# Recognition of the flavin reductase RutF by a nanobody

The target was the actinomycete NADH-FMN oxidoreductase RutF (DIM6/NTAB family): MDEFEDPKTLRRVFGTFATGVTVVTVGGSAPHGMTANSFTSVSLDPPLVLVCVGRDASMHGHLTKTGAFGVSVLAADQEDVARHFASRWRPAGHAQFDAVDWVPGTRIDAPLIGGALARFECTLWRTYDGGDHTIFLGRLLATDGPAGRNALLFLNGTFHALEHSGLSA

The starting binder was a 119-residue nanobody: QVQLVESGGGLVQPGGSLRLSCAASGFSINDYGMYWVRQAPGKGPEWLSHMSADGSTIKYTDSVKGRFTISRDNAKNTLYLQMNSLKPDDTAVYYCVALEFYHDGFAYWGQGTQVTVSS

Backbone model:
């Protein structure tokens, strides 16, 4: 039997790779946010980042339609924000952001999460086939940060707060 | 096929206790972070308690800390929520959630069990 026939086993193994946590946002008449841990930096010149978004996720259609998006890197005390934008029950449109601290983008029409470690404003650069996901590359238009705050982490299916390094000068 | 089935809800007087169960099938509960979430009428979901996949981390929101206890029985593949000192404000539908957080947040949710606290 193919060792990759059980997606749950593969996802568990993937989850051993610790990541930060982000909220990907789009603006417009029906803004939308989605928690994601697939964010990575790609290039300094041009300045590129990527996120991987499932083809069945509501965000997939939003990204394709708007061609612009925000990314907010969550701080350790923002686990509640991460859970909100991962919830199947989050309201549609502007109401999705009513209970969240956010600021409008300076270059794009997208809400950015208040209190984040860093925020990125992107135009869609290119997309690539990622199987059951699409890889969305964004070209950076603006960035805000870094803030001097500890990161929210995701590891082994669980959110963690980054503790101090344990080293002193 | 993944399934989460909550049970143990019902009507209870203030100060009373209930124990909720969440039986999982189609996956092992010790492979995921497991949560209890409640939703009161007209309110958004409130994430109450969390147990990490290896069971080493347990967290509670302040409104239930000291009153509710999350636990599991790996042999029965079942998660529990012991609820003590219940208050009318605890009235809600209670859900068991297994968080699948690969790339874009996705969670398996149970059907919910109703808890009503009133005299």
């Amino acid at each position: 039997m193919d060792e990759f026939e059980d997606p749950k086993t593969l996802r568990r193994v993937f989850g051993t790779f610790a990541t930060g946590v982000t909220v990907v946002t789009v603006g417009g008449s029906a803004p939308h946010g989605m928690t994601a841990n697939s964010f990575t930096s790609v290039s300094l010149d041009p300045p590129l980042v990527l996120v991987c978004v499932g083809r069945d996720a509501s965000m997939h259609g939003h990204l394709t339609k708007t061609g612009a998006f925000g990314v907010s890197v969550l701080a350790a005390d923002q686990e509640d924000v991460a859970r909100h934008f991962a919830s199947r029950w989050r309201p549609a449109g502007h109401a999705q952001f009513d209970a969240v601290d956010w600021v409008p983008g300076t270059r794009i029409d997208a809400p950015l999460i208040g209190g984040a470690l860093a925020r990125f404003e992107c135009t869609l650069w290119r997309t690539y086939d990622g199987g059951d996901h699409t890889i969305f590359l964004g070209r950076l238009l603006a960035t805000d940060g870094p803030a001097g705050r500890n990161a929210l982490l995701f590891l082994n299916g669980t959110f963690h707060a980054l503790e101090h390094s344990g080293l002193s000068a | 096929q993944v399934q989460l089935v909550e049970s143990g809800g019902g009507l209870v007087q203030p100060g009373g206790s209930l124990r909720l169960s969440c039986a999982a099938s189609g996956f092992s509960i010790n492979d995921y972070g497991m949560y209890w979430v409640r939703q009161a009428p007209g309110k958004g979901p409130e994430w109450l308690s969390h147990m990490s996949a290896d069971g080493s981390t347990i967290k509670y929101t302040d409104s239930v800390k000291g009153r509710f206890t999350i636990s599991r029985d790996n042999a029965k593949n079942t998660l529990y929520l012991q609820m003590n000192s219940l208050k009318p404000d605890d009235t809600a539908v209670y859900y068991c959630v297994a968080l699948e957080f690969y790339h874009d947040g996705f969670a398996y949710w149970g059907q919910g069990t109703q808890v009503t606290v009133s005299s």

Numbering is sequential along each chain, without an antibody scheme. All structures and effects described here are model predictions, and none was tested experimentally.

At the outset, the binder's CDR3 lay along target residues M34 to S38 and reached the rings of F14, H133, F154 and F159. CDR1 faced target K8 and R12, CDR2 touched target T158, and the framework met target R83, R88 and W89.

## The loops and the basic helix

Trial 1 combined A53->R, G105->A and A107->L. Binder A53 only grazed target N156 and T158, G105 shared a backbone hydrogen bond with target T35, and A107 had no lasting contact. With these mutations present, the binder's hold was predicted to tighten, and the variant became the current lead. R53 lay against target R12 and hydrogen-bonded to N156, A105 added packing on target T35 and A86, and L107 reached target A86 and S87. Filling unused space probably helped, although no single mutation could be credited.

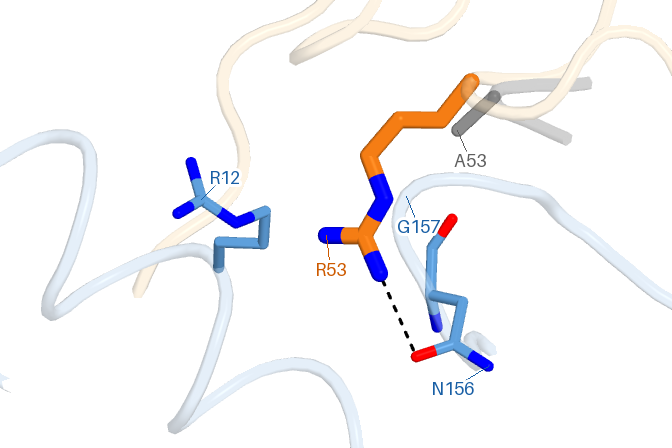
A53->R near target R12, N156 and G157, with the old side chain gray, the new one orange and target residues blue. Throughout, dashed lines are the polar contacts of just the one model drawn; only those that persist from model to model count as bonds in the text.

Trial 2 introduced N30->D and Y35->W. Binder N30 had no steady partner, while Y35 brushed target E79, R83 and F159. In the computed comparison the pair looked like an upgrade, and both were kept. D30 formed a salt bridge and a backbone hydrogen bond with target R12, and W35 packed against target F159. Either the complementary charge or the larger ring could have been responsible.

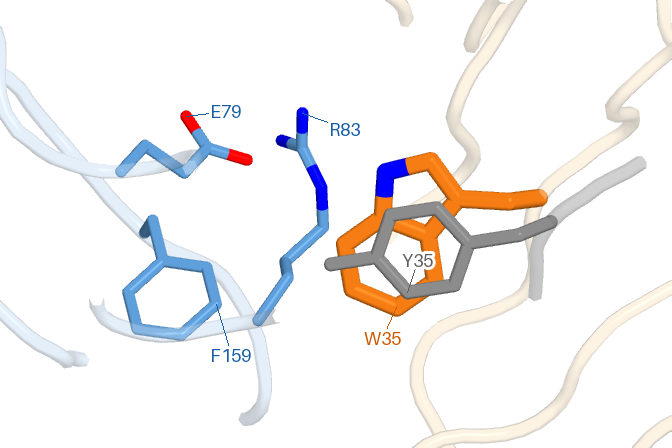
Y35->W beside target E79, R83 and F159.

Trial 3 made E100->D, shortening a binder side chain that scarcely reached target R11. The predicted consequence was that binding held, and the current lead stayed. D100 gained a salt bridge with that arginine, but binder Y102 and S52 lost their packing on target R11 and T158 respectively, which may have offset it.

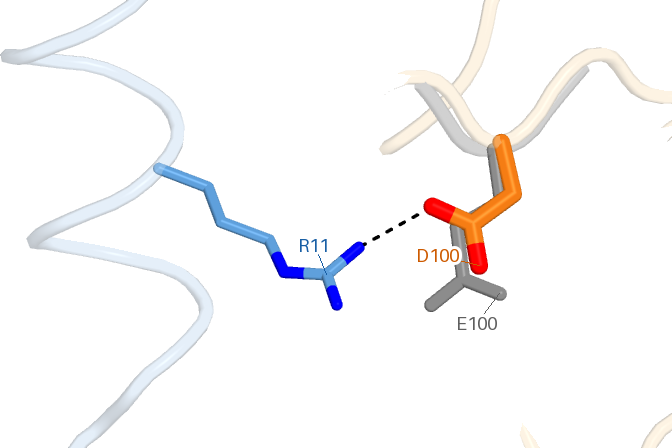
E100->D beside target R11.

## The patches around target A86 and T158

Trial 4 combined D30->N, W35->Y and L107->D. Binder D30 engaged target R12 and W35 touched target F159, while L107 rested on target R83, A86 and S87, with a backbone hydrogen bond to A86. With all three replaced, the modelled hold loosened drastically, and the variant was set aside. No reliable binding geometry emerged. Because the first two mutations merely restored the design from trial 1, suspicion fell on D107, whose carboxylate would be costly to bury where leucine had packed.

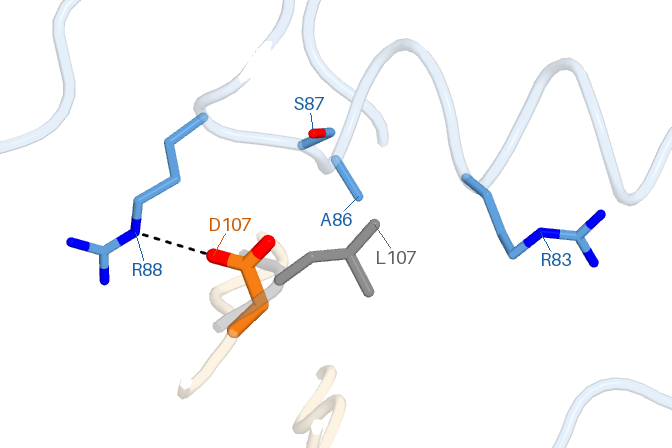
L107->D near target R83, A86, S87 and R88.

Trial 5 paired K59->D with L107->I. Binder K59 hydrogen-bonded to the backbone of target F159, and L107 lay as before. By prediction this was a severe downgrade, and neither was kept. D59 found no stable partner, while I107 retained target R83 and A86 but lost S87. An acid near target E79, once the lysine's partner, may have been repelled, or isoleucine's branching may have fitted poorly; the trial could not separate the two.

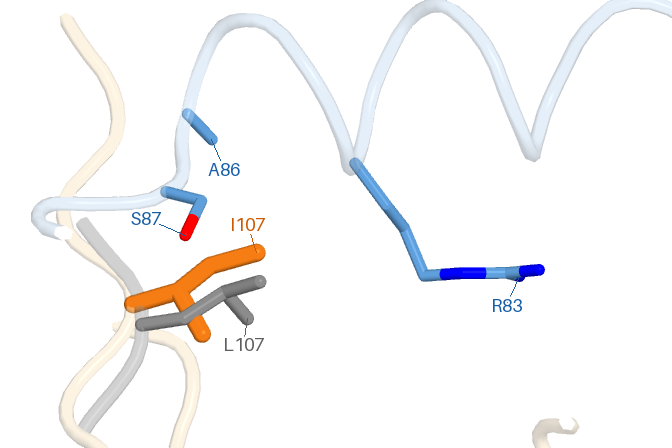
L107->I near target R83, A86 and S87.

Trial 6 introduced S52->T, R53->D and L99->V. Binder S52 touched target T158, R53 touched target N156, and L99 packed against target F154 and F159. Predicted binding worsened sharply, leaving the current lead in place. The complex could not be modelled with confidence, so contacts offered no explanation. Valine might have fallen short of the two rings, but any of the mutations could have contributed.

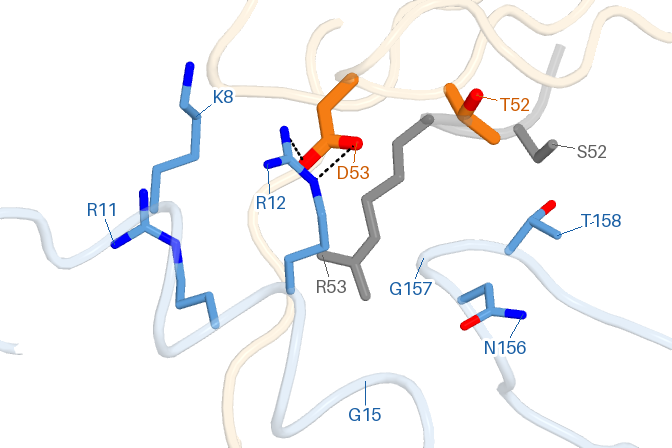
R53->D and S52->T near target K8, R11, R12, G15, N156, G157 and T158.

## CDR3 along the target's strands

Trial 7 made D104->E. The binder's aspartate packed on target M34 and hydrogen-bonded to the backbone of target G54. With glutamate present, the hold was expected to tighten, and the mutation was carried forward. E104 kept both contacts and recovered a hydrogen bond to target H133 seen in the starting design, while binder Y108 settled against target R88. The extra methylene probably helped the carboxylate reach both polar partners at once.

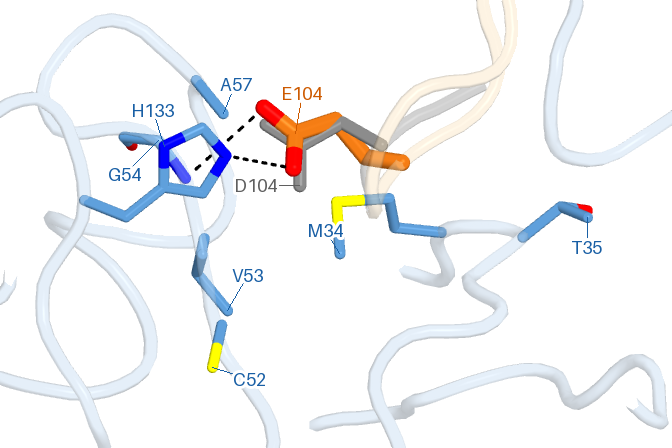
D104->E among target M34, T35, C52, V53, G54, A57 and H133.

Trial 8 combined S28->T, Y102->F and F106->R. Binder S28 and F106 only skimmed target K8 and A86 respectively, while Y102 packed on target R11, F14 and H133. The set looked like an upgrade in the model and entered the current lead. T28 hydrogen-bonded to target K8, F102 stayed against target F14 and H133, and R106 formed a salt bridge with target D56. The new polar pairings may have outweighed a few contacts lost elsewhere, but individual contributions remained unknown.

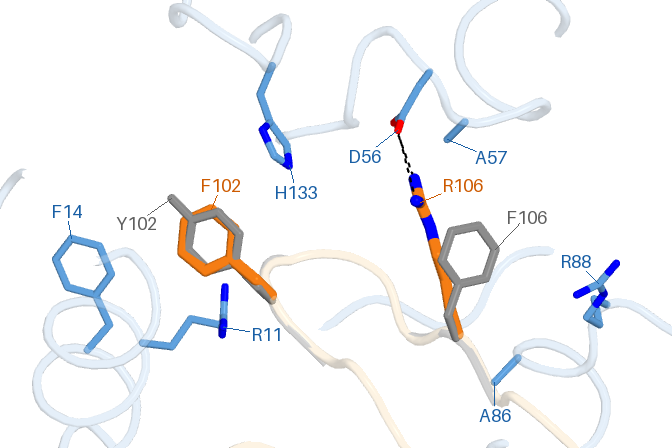
Y102->F and F106->R with target R11, F14, D56, A57, A86, R88 and H133.

Trial 9 made A105->S, where the binder's alanine packed on target T35 and shared a backbone hydrogen bond with it. Computed binding worsened greatly, and alanine was retained. Serine added a hydrogen bond to the backbone of target T35, but its packing shifted to A86, and binder T28 and D30 lost bonds to target K8 and R12. The hydroxyl may have disturbed a snug fit, displacing the binder as far away as CDR1.

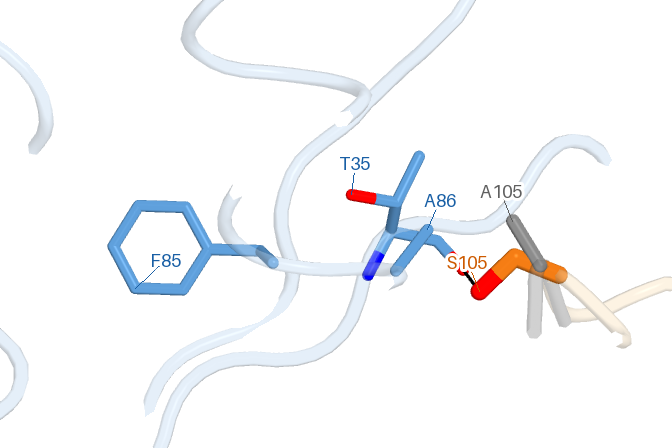
A105->S near target T35, F85 and A86.

## Target T158 and the neighboring aromatic cluster

Trial 10 made H50->Y, where the binder's histidine hydrogen-bonded to target T158. With tyrosine in place, the predicted hold tightened, and the variant became the current lead. Y50 kept a hydrogen bond to that threonine and also packed against it, so the larger ring probably supplied a closer fit. Elsewhere, binder D31 exchanged target R11 for K8, and binder K59 lost its bond to target F159.

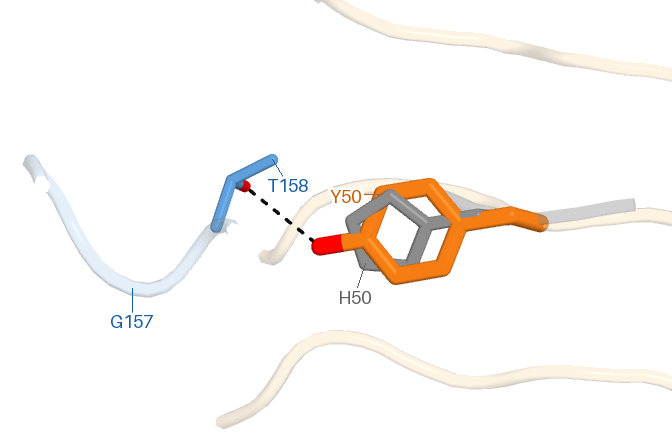
H50->Y beside target G157 and T158.

Trial 11 made F101->L. The binder's phenylalanine sat among target T35, A36, N37, F154 and F159. The model indicated a downgrade, and phenylalanine stayed. Leucine touched all the same residues and added target V21, although binder W35 lost contact with target F159. A flat aromatic ring probably filled this pocket better, a difference that the identity of the neighbors alone did not reveal.

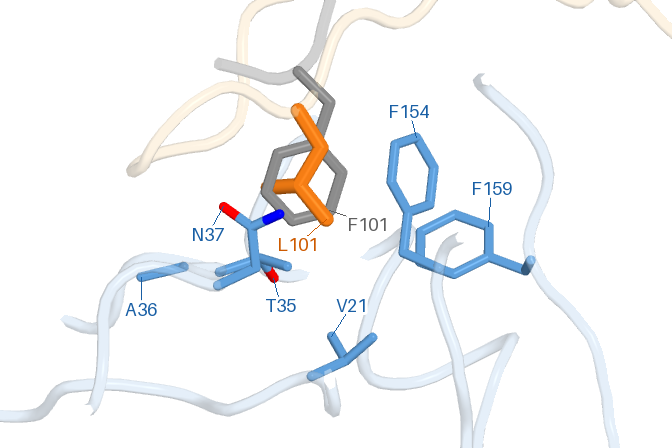
F101->L among target V21, T35, A36, N37, F154 and F159.

## The two flanks of CDR3

Trial 12 made Y108->D, replacing a binder ring that leaned on target R88. Predicted binding held, and the current lead was unchanged. D108 made no lasting contact despite the nearby positive charge, and binder R106 lost its salt bridge with target D56. Both lost interactions therefore appeared dispensable.

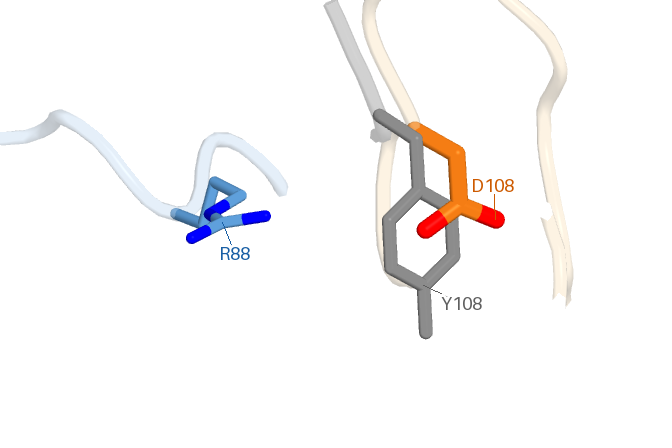
Y108->D near target R88.

Trial 13 made L107->N. The binder's leucine packed on target R83 and A86 and hydrogen-bonded to the A86 backbone. With asparagine present, the hold was predicted to loosen, so leucine was kept. N107 touched only target A86 and lost the backbone bond. Together with trial 4, this suggested that the patch preferred a nonpolar side chain to a polar one of similar size.

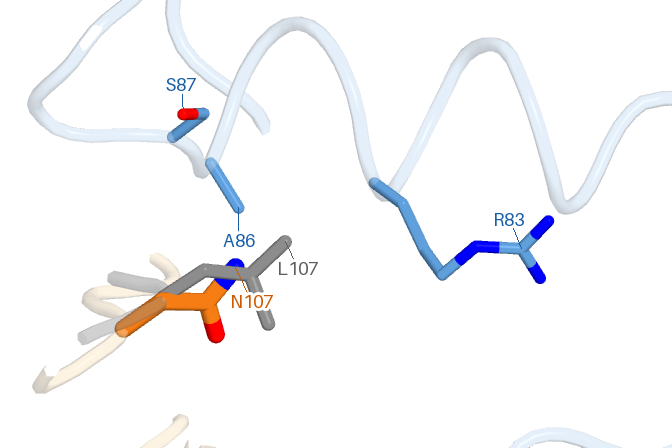
L107->N near target R83, A86 and S87.

Trial 14 paired Y50->H with E104->Y. Binder Y50 packed on and hydrogen-bonded to target T158. E104 touched target M34, bonded to G54 and H133, and lay near the like charge of D56. The pair looked like a severe downgrade in the model and was discarded. H50 retained only packing, while Y104 spread over target M34, A36, G54 and A57 and bonded to D56, giving up both of glutamate's hydrogen bonds. Those bonds may have mattered more than the added packing, although undoing trial 10 probably contributed too.

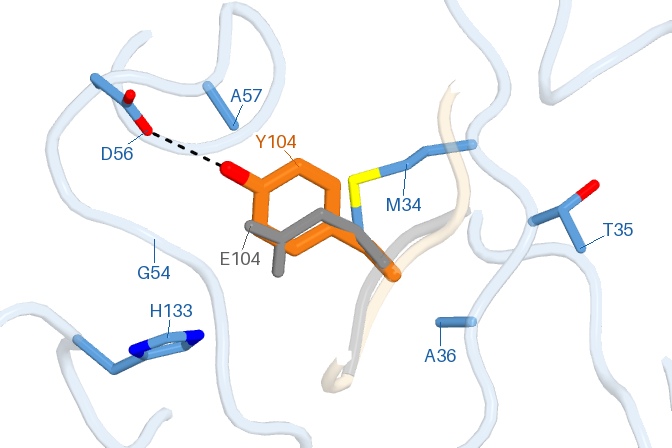
E104->Y among target M34, T35, A36, G54, D56, A57 and H133.

Trial 15 made R106->K, where the binder's arginine formed a salt bridge with target D56. Computed binding held, and the current lead was retained. Lysine lost the bridge and merely brushed target A86. As in trial 12, this ion pair seemed to contribute little.

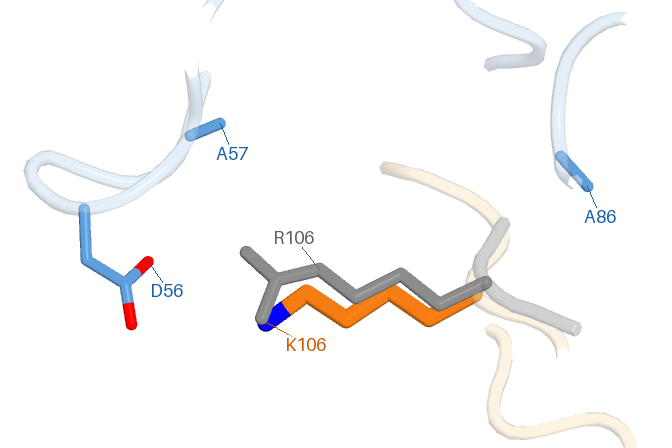
R106->K near target D56, A57 and A86.

## What the surface favors

The best design was that of trial 10, which also carried the mutations from trials 1, 2, 7 and 8 and was predicted to bind far better than the starting nanobody.

Its sequence was: QVQLVESGGGLVQPGGSLRLSCAASGFTIDDYGMWWVRQAPGKGPEWLSYMSRDGSTIKYTDSVKGRFTISRDNAKNTLYLQMNSLKPDDTAVYYCVALEFFHEARLYWGQGTQVTVSS

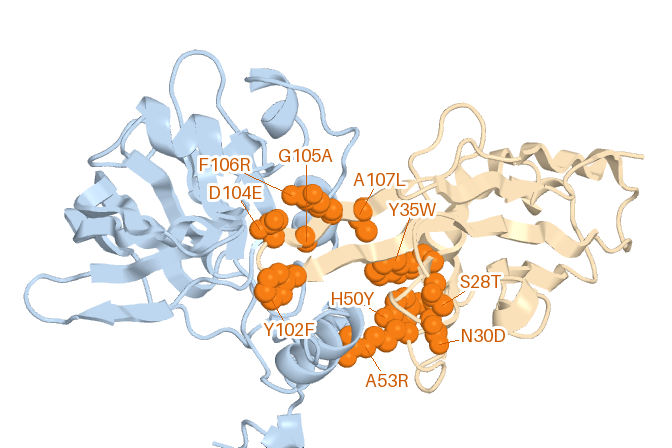
The final complex, with the target pale blue, the binder pale orange and side chains that differ from the start as orange spheres.

The predictions favored a closely fitted CDR3, with H103 and A105 bonded to the target backbone at N37 and T35. Single mutations supported phenylalanine at binder position 101 against target F154 and F159, glutamate at 104 reaching target G54 and H133, alanine at 105, leucine at 107 over target R83 and A86, and tyrosine at 50 against target T158. Binder D30 facing the basic helix, W35, R53 and F102 were favored only as members of groups, while positions 100, 106 and 108 tolerated the substitutions tried.

The predictions argued against leucine at binder position 101, serine at 105, polar residues at 107 and, less certainly, tyrosine at 104. Overall, they rewarded a close fit in the core more consistently than salt bridges at its edge.